Q: The target is a bacterial Knr4/Smi1-like domain-containing protein, or possibly one domain of it.

Target sequence: MDLEGNSNMDKNSIVNLLVGLQIATVEEIQGCNENEIKELEKEIGHSFPTMYRTFLLEVGHCAGLLFQGTDIFFGSLKRLTEEANELLEENQESFKLPEDAFVFSMHQGYEFNYFRFSEGENPPVYQYIEGEGDPKIAWDSFSRFLSDGINITSEFIKG

The starting minibinder has 74 residues: RKKSYRKLFLEFLKENLGGILSEEEMKEIVKEDTEKELRIFLDPDKSPEEIIEEVVKKYFEKYGKGEFKPLKIK

What is the site like?

A: It combines an acidic region (target Glu83, Glu86, Glu90, Glu130 and Glu132), a stretch from His107 to Tyr110, a loop around Gln68, and a hydrophobic patch at Ile152 and Phe156. All structures and outcomes here are computed, not measured.

Q: With p.Tyr5Glu/p.Lys7Gln in the binder, is the complex more or less stable?

A: Far less stable, by prediction. Binder Tyr5 rests against target Gln108 and Tyr110, while Lys7 forms salt bridges with target Glu90 and Glu130. The mutant has no reliable pose. Losing a ring and adding net negative charge beside an acidic surface could both contribute.

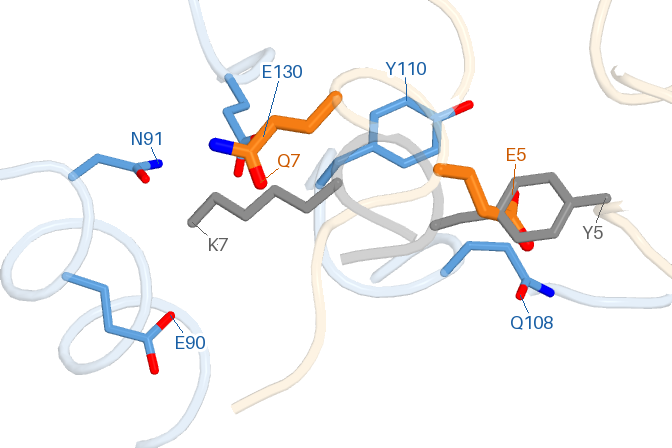
p.Tyr5Glu/p.Lys7Gln near target Glu90, Gln108, Tyr110 and Glu130, with old side chains gray, new ones orange and target residues blue. Here and below, any dashes link polar atoms that lie close in one sampled model; only those that persist from model to model count as bonds in the text.

Q: Which way does p.Arg6Tyr/p.Lys31Asn push binding?

A: Sharply downward in the prediction, with no dependable placement. Binder Arg6 lies against target Tyr110 and pairs with Glu132, which binder Lys31 only grazes. Both changes remove positive charge there, a plausible cause.

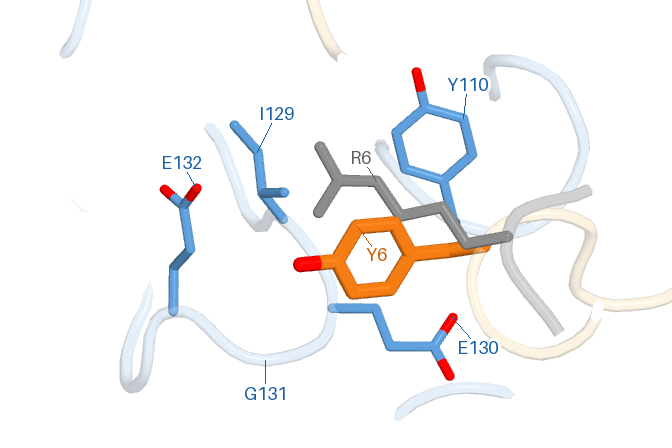
p.Arg6Tyr beside target Tyr110, Glu130 and Glu132.

Q: How does p.Arg39Lys affect recognition of the target?

A: Predicted recognition is essentially unchanged, so the reference, our best design so far, stays. Binder Arg39 contacts target His107 and forms a salt bridge with Glu111; lysine leans on target Phe156 instead. That bridge seems dispensable.

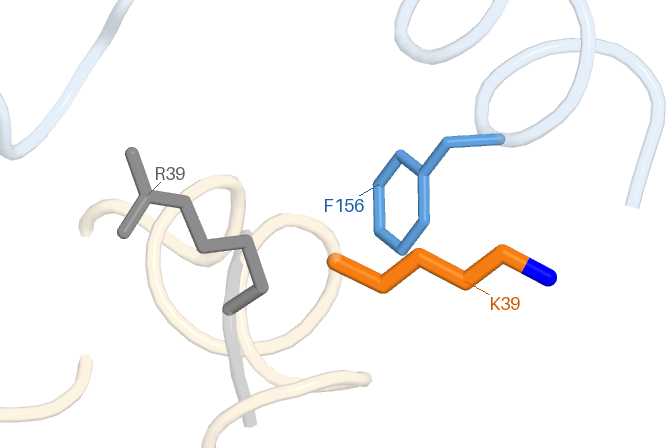
p.Arg39Lys near target Phe156, with the old binder laid onto the new pose.

Q: Is p.Tyr5Phe likely to hurt the interaction?

A: No, it should help, and this mutant becomes the reference. Without its hydroxyl, the binder's ring still meets target Tyr110 and the backbone hydrogen bond to Gln108 survives, though packing there by binder residues 2 and 5 fades. Binder Lys2 gains a salt bridge to target Asp71, and Leu42 a backbone hydrogen bond to target Gln68, suggesting a small resettling.

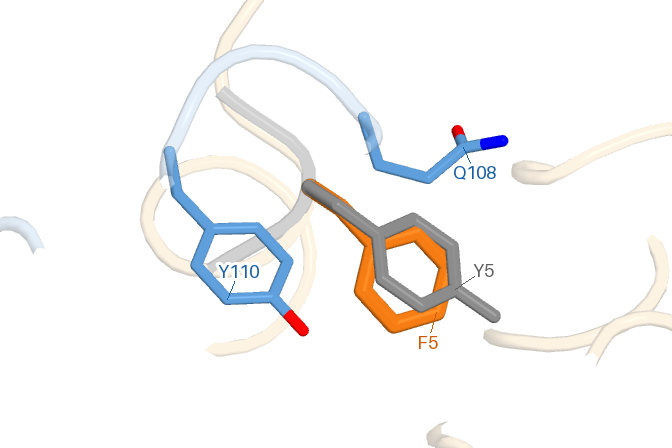
p.Tyr5Phe beside target Gln108 and Tyr110.

Q: Does p.Arg6Ile/p.Leu42Phe make the complex more or less stable?

A: Less stable, as modelled. Binder Ile6 still touches target Tyr110 but loses arginine's bonds to Glu132 and the Glu130 backbone. Binder residue 42 moves from target Phe156 to His107 and Gln108, while binder Phe41 shifts onto Phe156. Either the lost charge or the rearranged loop could be responsible.

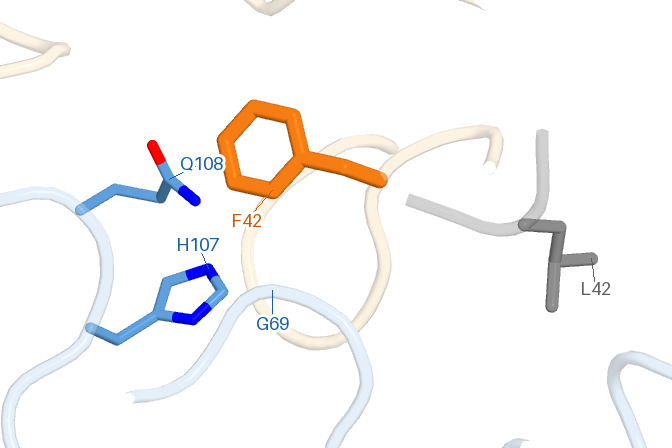
p.Leu42Phe near target His107 and Gln108, with the old binder laid onto the new pose.

Q: In which direction does p.Lys3Glu move binding?

A: Predicted binding stays put, as does the reference. Either residue at binder position 3 only brushes target Gln108 and Gly109, which may be why reversing the charge is tolerated.

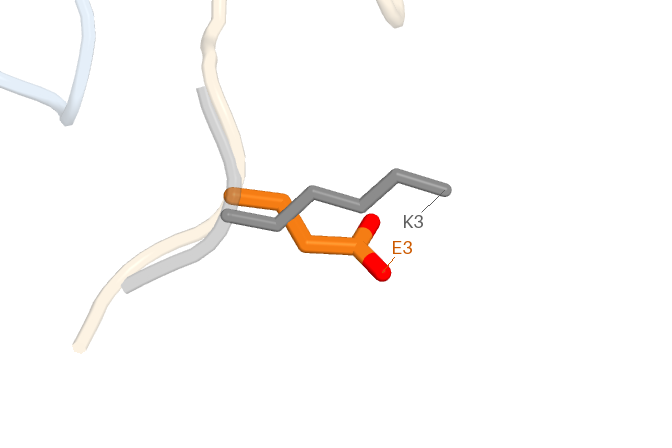
p.Lys3Glu, with no target residue close enough to draw.

Q: What does p.Glu37Ala/p.Leu42Val do to recognition?

A: Recognition is predicted to suffer. Binder Glu37 has little contact to lose, but the shorter Val42 gives up leucine's packing on target Phe156 and its backbone bond to Gln68. That may be the cost, despite a new backbone bond from binder Thr34 to target Tyr110, but neither change is isolated.

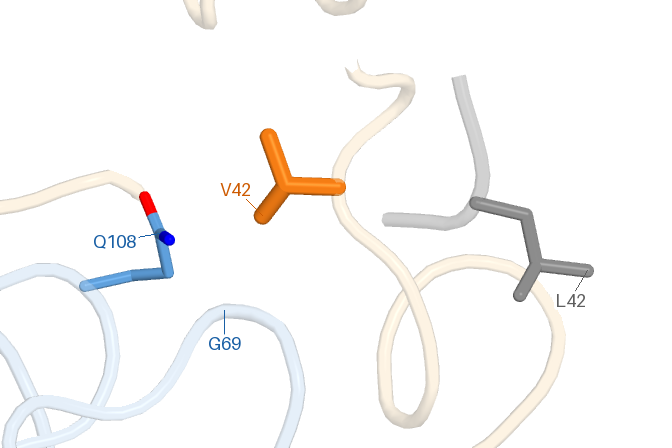
p.Leu42Val near target Gly69 and Gln108, with the old binder laid onto the new pose.

Q: Would p.Lys2His harm the interaction?

A: Yes, the prediction says so. Binder Lys2 loses its salt bridge with target Asp71, and histidine settles against Gln108. Binder Arg1 also stops packing on target Glu86. Histidine is shorter and mostly neutral, so it probably makes a poor partner for the aspartate.

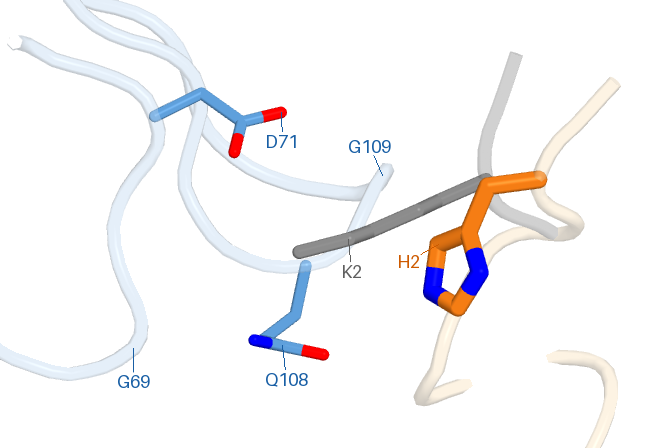
p.Lys2His near target Asp71 and Gln108.

Q: Is the complex more or less stable with p.Leu38Phe/p.Leu42Pro?

A: More stable, by prediction, and both changes enter the reference. Binder Leu38 has no lasting contact, whereas Phe38 makes a backbone hydrogen bond to target His107. Binder Pro42 keeps the packing on target Phe156 but drops the bond to Gln68. Binder Lys2, Arg39 and Ile40 gain packing on target Gln108, Ile152 and Phe67, respectively. Proline may stiffen the loop helpfully, though the credit cannot be divided.

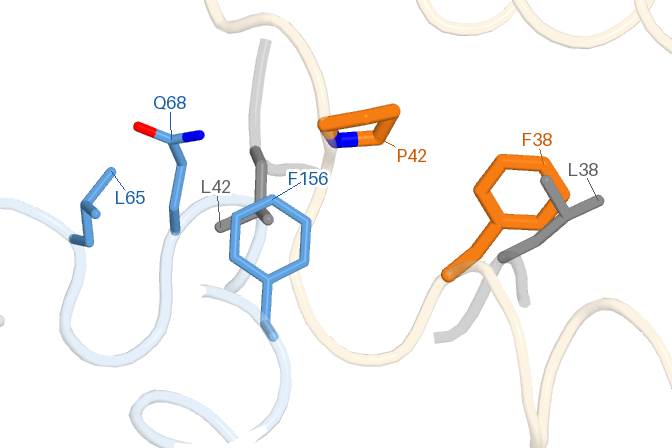
p.Leu38Phe/p.Leu42Pro near target Leu65, Gln68 and Phe156.

Q: Where does p.Lys3Leu/p.Ile40Leu send binding?

A: Steeply downward, as computed. Binder position 3 remains peripheral. Binder Ile40 nestles among target Phe67, Ile152, Thr153 and Phe156; leucine trades Ile152 for Gln68, and binder Phe41 leaves target His107. Isoleucine's branching may fit better, although these modest shifts hardly explain so large a drop.

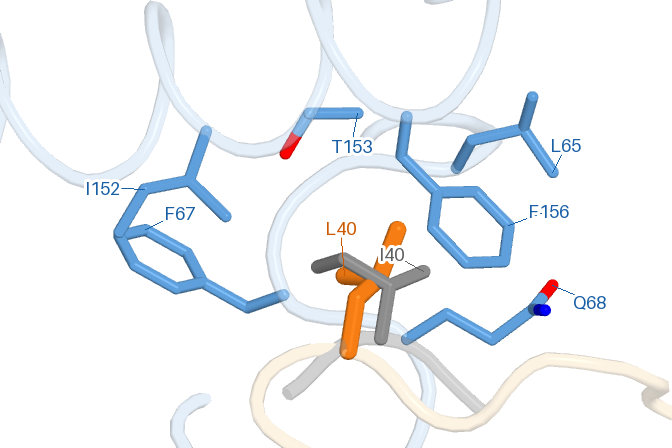
p.Ile40Leu among target Phe67, Gln68, Ile152, Thr153 and Phe156.

Q: How does recognition respond to p.Arg39Ile?

A: It weakens in the prediction. Both binder residues lie against target Ile152, so the contacts offer no explanation. Since lysine is tolerated, a long, flexible, positive side chain may suit this position.

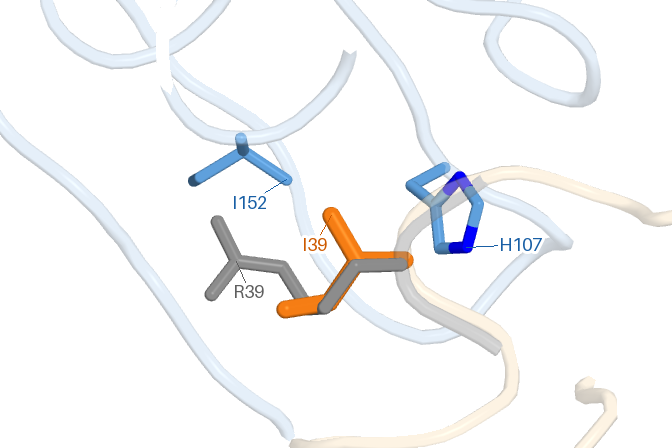
p.Arg39Ile near target His107 and Ile152.

Q: Is p.Lys31Arg/p.Ile40Asn likely to damage the interaction?

A: Yes, severe damage is predicted. Binder Arg31 touches target Glu132 without lysine's salt bridge, and Asn40 scarcely reaches the patch that isoleucine fills. Binder Phe38 gains target Gln108, but Arg39 loses target Ile152, and Phe41 loses target His107 and a backbone bond to Gln68. A polar residue facing a hydrophobic surface is a likely contributor.

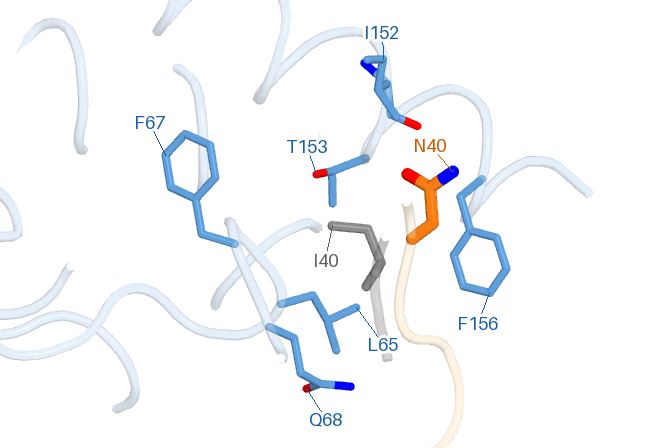
p.Ile40Asn near target Phe67, Ile152 and Phe156.

Q: Does p.Phe41Asn raise or lower the stability of the complex?

A: It lowers predicted stability. Binder Asn41 keeps the backbone bonds to target Gln68 and packs there, but loses the ring's contacts with Gly69, His107 and Gln108. Binder Lys2, Lys31 and Phe38 each lose a contact too, suggesting that the ring steadies the wider interface.

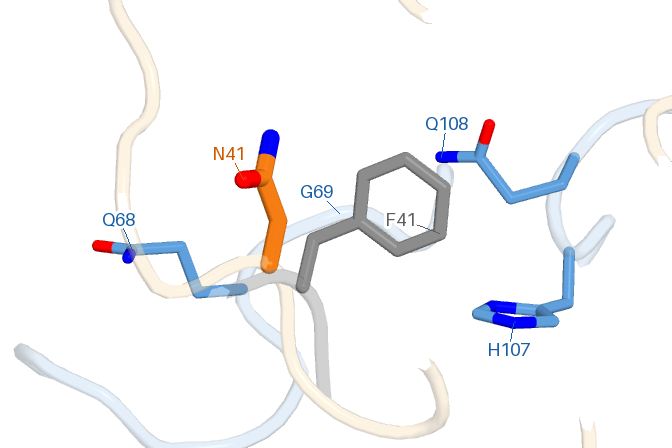
p.Phe41Asn near target Gln68, Gly69, His107 and Gln108.

Q: Which way does binding go with p.Ser4Arg/p.Phe5Tyr?

A: Far down in the prediction, leaving no trustworthy pose. Binder Ser4 hydrogen-bonds to target Glu130, and Phe5 sits on target Gln108 and Tyr110. Tyrosine is already the less favored ring, yet the starting design docks with it, so arginine's bulk may add to the trouble.

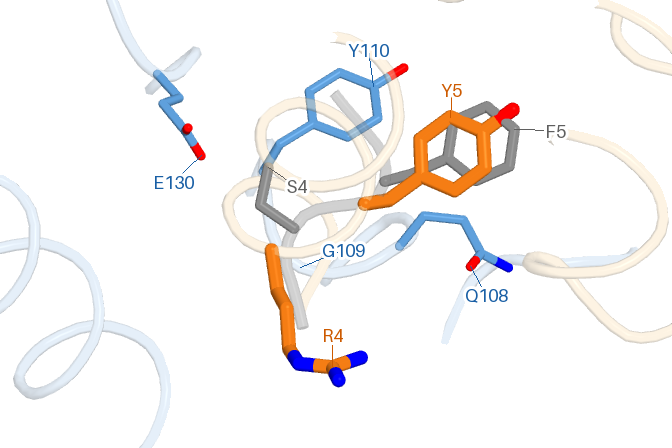
p.Ser4Arg/p.Phe5Tyr near target Gln108, Tyr110 and Glu130, with the mutant laid onto the reference pose.

Q: What effect does p.Arg39Lys/p.Phe41Tyr have on recognition?

A: Predicted recognition improves, making this the reference. Binder Lys39 stays on target Ile152. Binder Tyr41 retains the backbone bonds and packs on target Gln68 in place of His107, while binder Ile40 loses target Phe67. The lysine change alone is neutral in the starting design, which hints that tyrosine suits this polar loop, but does not establish it.

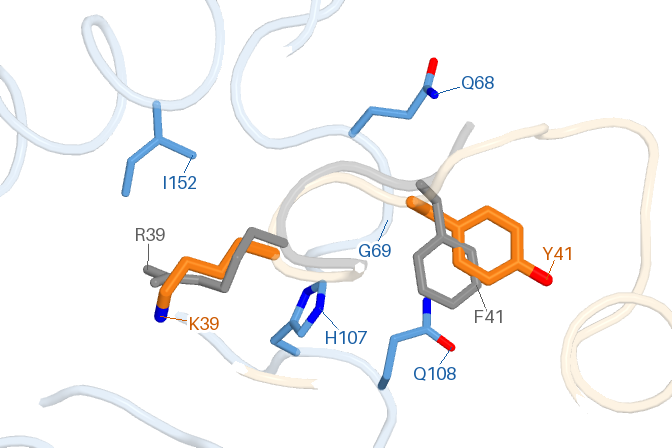
p.Arg39Lys/p.Phe41Tyr near target Gln68, Gly69, Gln108 and Ile152.

Q: Should p.Arg6Tyr/p.Lys7Arg be expected to hurt?

A: Yes, badly, according to the prediction. Binder Arg7 preserves lysine's bonds to target Glu90, Asn91 and Glu130. Binder Tyr6 touches target Tyr110 and Ile129 but forfeits the bonds to Glu132 and the Glu130 backbone. Every mutant lacking Arg6 fares worse, pointing to that loss, though each carries a second change.

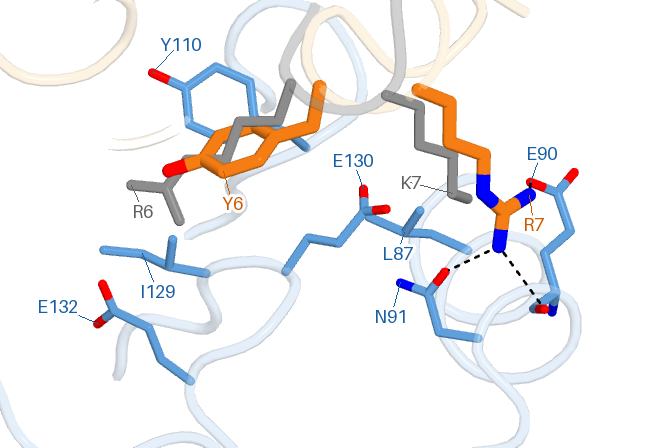
p.Arg6Tyr/p.Lys7Arg near target Glu90, Asn91, Tyr110, Glu130 and Glu132.

Q: Does p.Lys2Tyr/p.Tyr41Leu leave the complex more or less stable?

A: Much less stable, as modelled. Binder Tyr2 stays against target Gln108 but cannot form the Asp71 salt bridge. Binder Leu41 keeps the backbone bonds to target Gln68 without packing on it, although binder Ile40 regains target Phe67. Losing the charge and losing the ring may both matter.

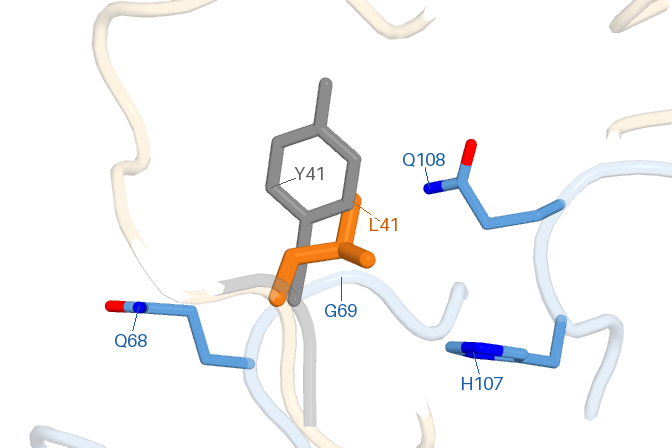
p.Tyr41Leu near target Gln68, Gly69 and Gln108.

Q: Which design comes out best overall?

A: The one carrying p.Tyr5Phe/p.Leu38Phe/p.Arg39Lys/p.Phe41Tyr/p.Leu42Pro. It is predicted to bind far better than the starting design, with a confidently modelled interface.

Final sequence: RKKSFRKLFLEFLKENLGGILSEEEMKEIVKEDTEKEFKIYPDPDKSPEEIIEEVVKKYFEKYGKGEFKPLKIK

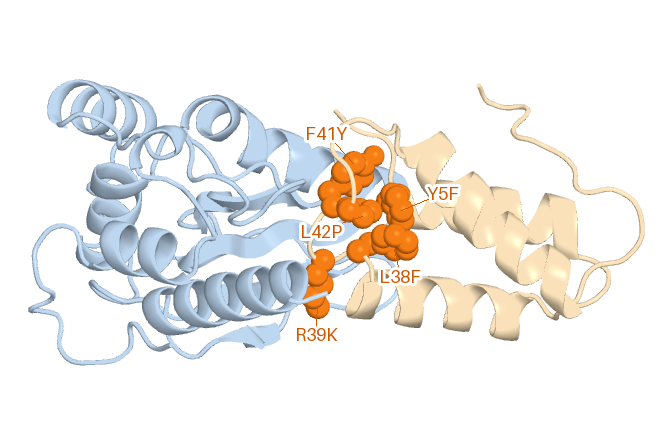
The whole final complex, with the target pale blue, the binder pale orange and side chains that differ from the start as orange spheres.

Q: What does this target want from a binder?

A: The predictions favor positive side chains facing its acids: binder Arg1 at target Glu86 and Glu90, Lys2 at Asp71, Arg6 and Lys31 at Glu132, and Lys7 at Glu90 and Glu130. Between them, they favor a small binder Ser4 bonded to target Glu130 and Phe5 against target Gln108 and Tyr110.

In the binder's loop, they favor Ile40 on the target's Ile152 and Phe156 patch, an aromatic residue 41 with its backbone bonded to target Gln68, lysine or arginine at 39, and Phe38 together with Pro42.

They argue against removing charge at binder positions 2, 6 or 7, putting isoleucine at 39, or giving up the rings at 5 and 41 or the isoleucine at 40. Several of these cautions rest on paired changes, so the individual effects remain uncertain.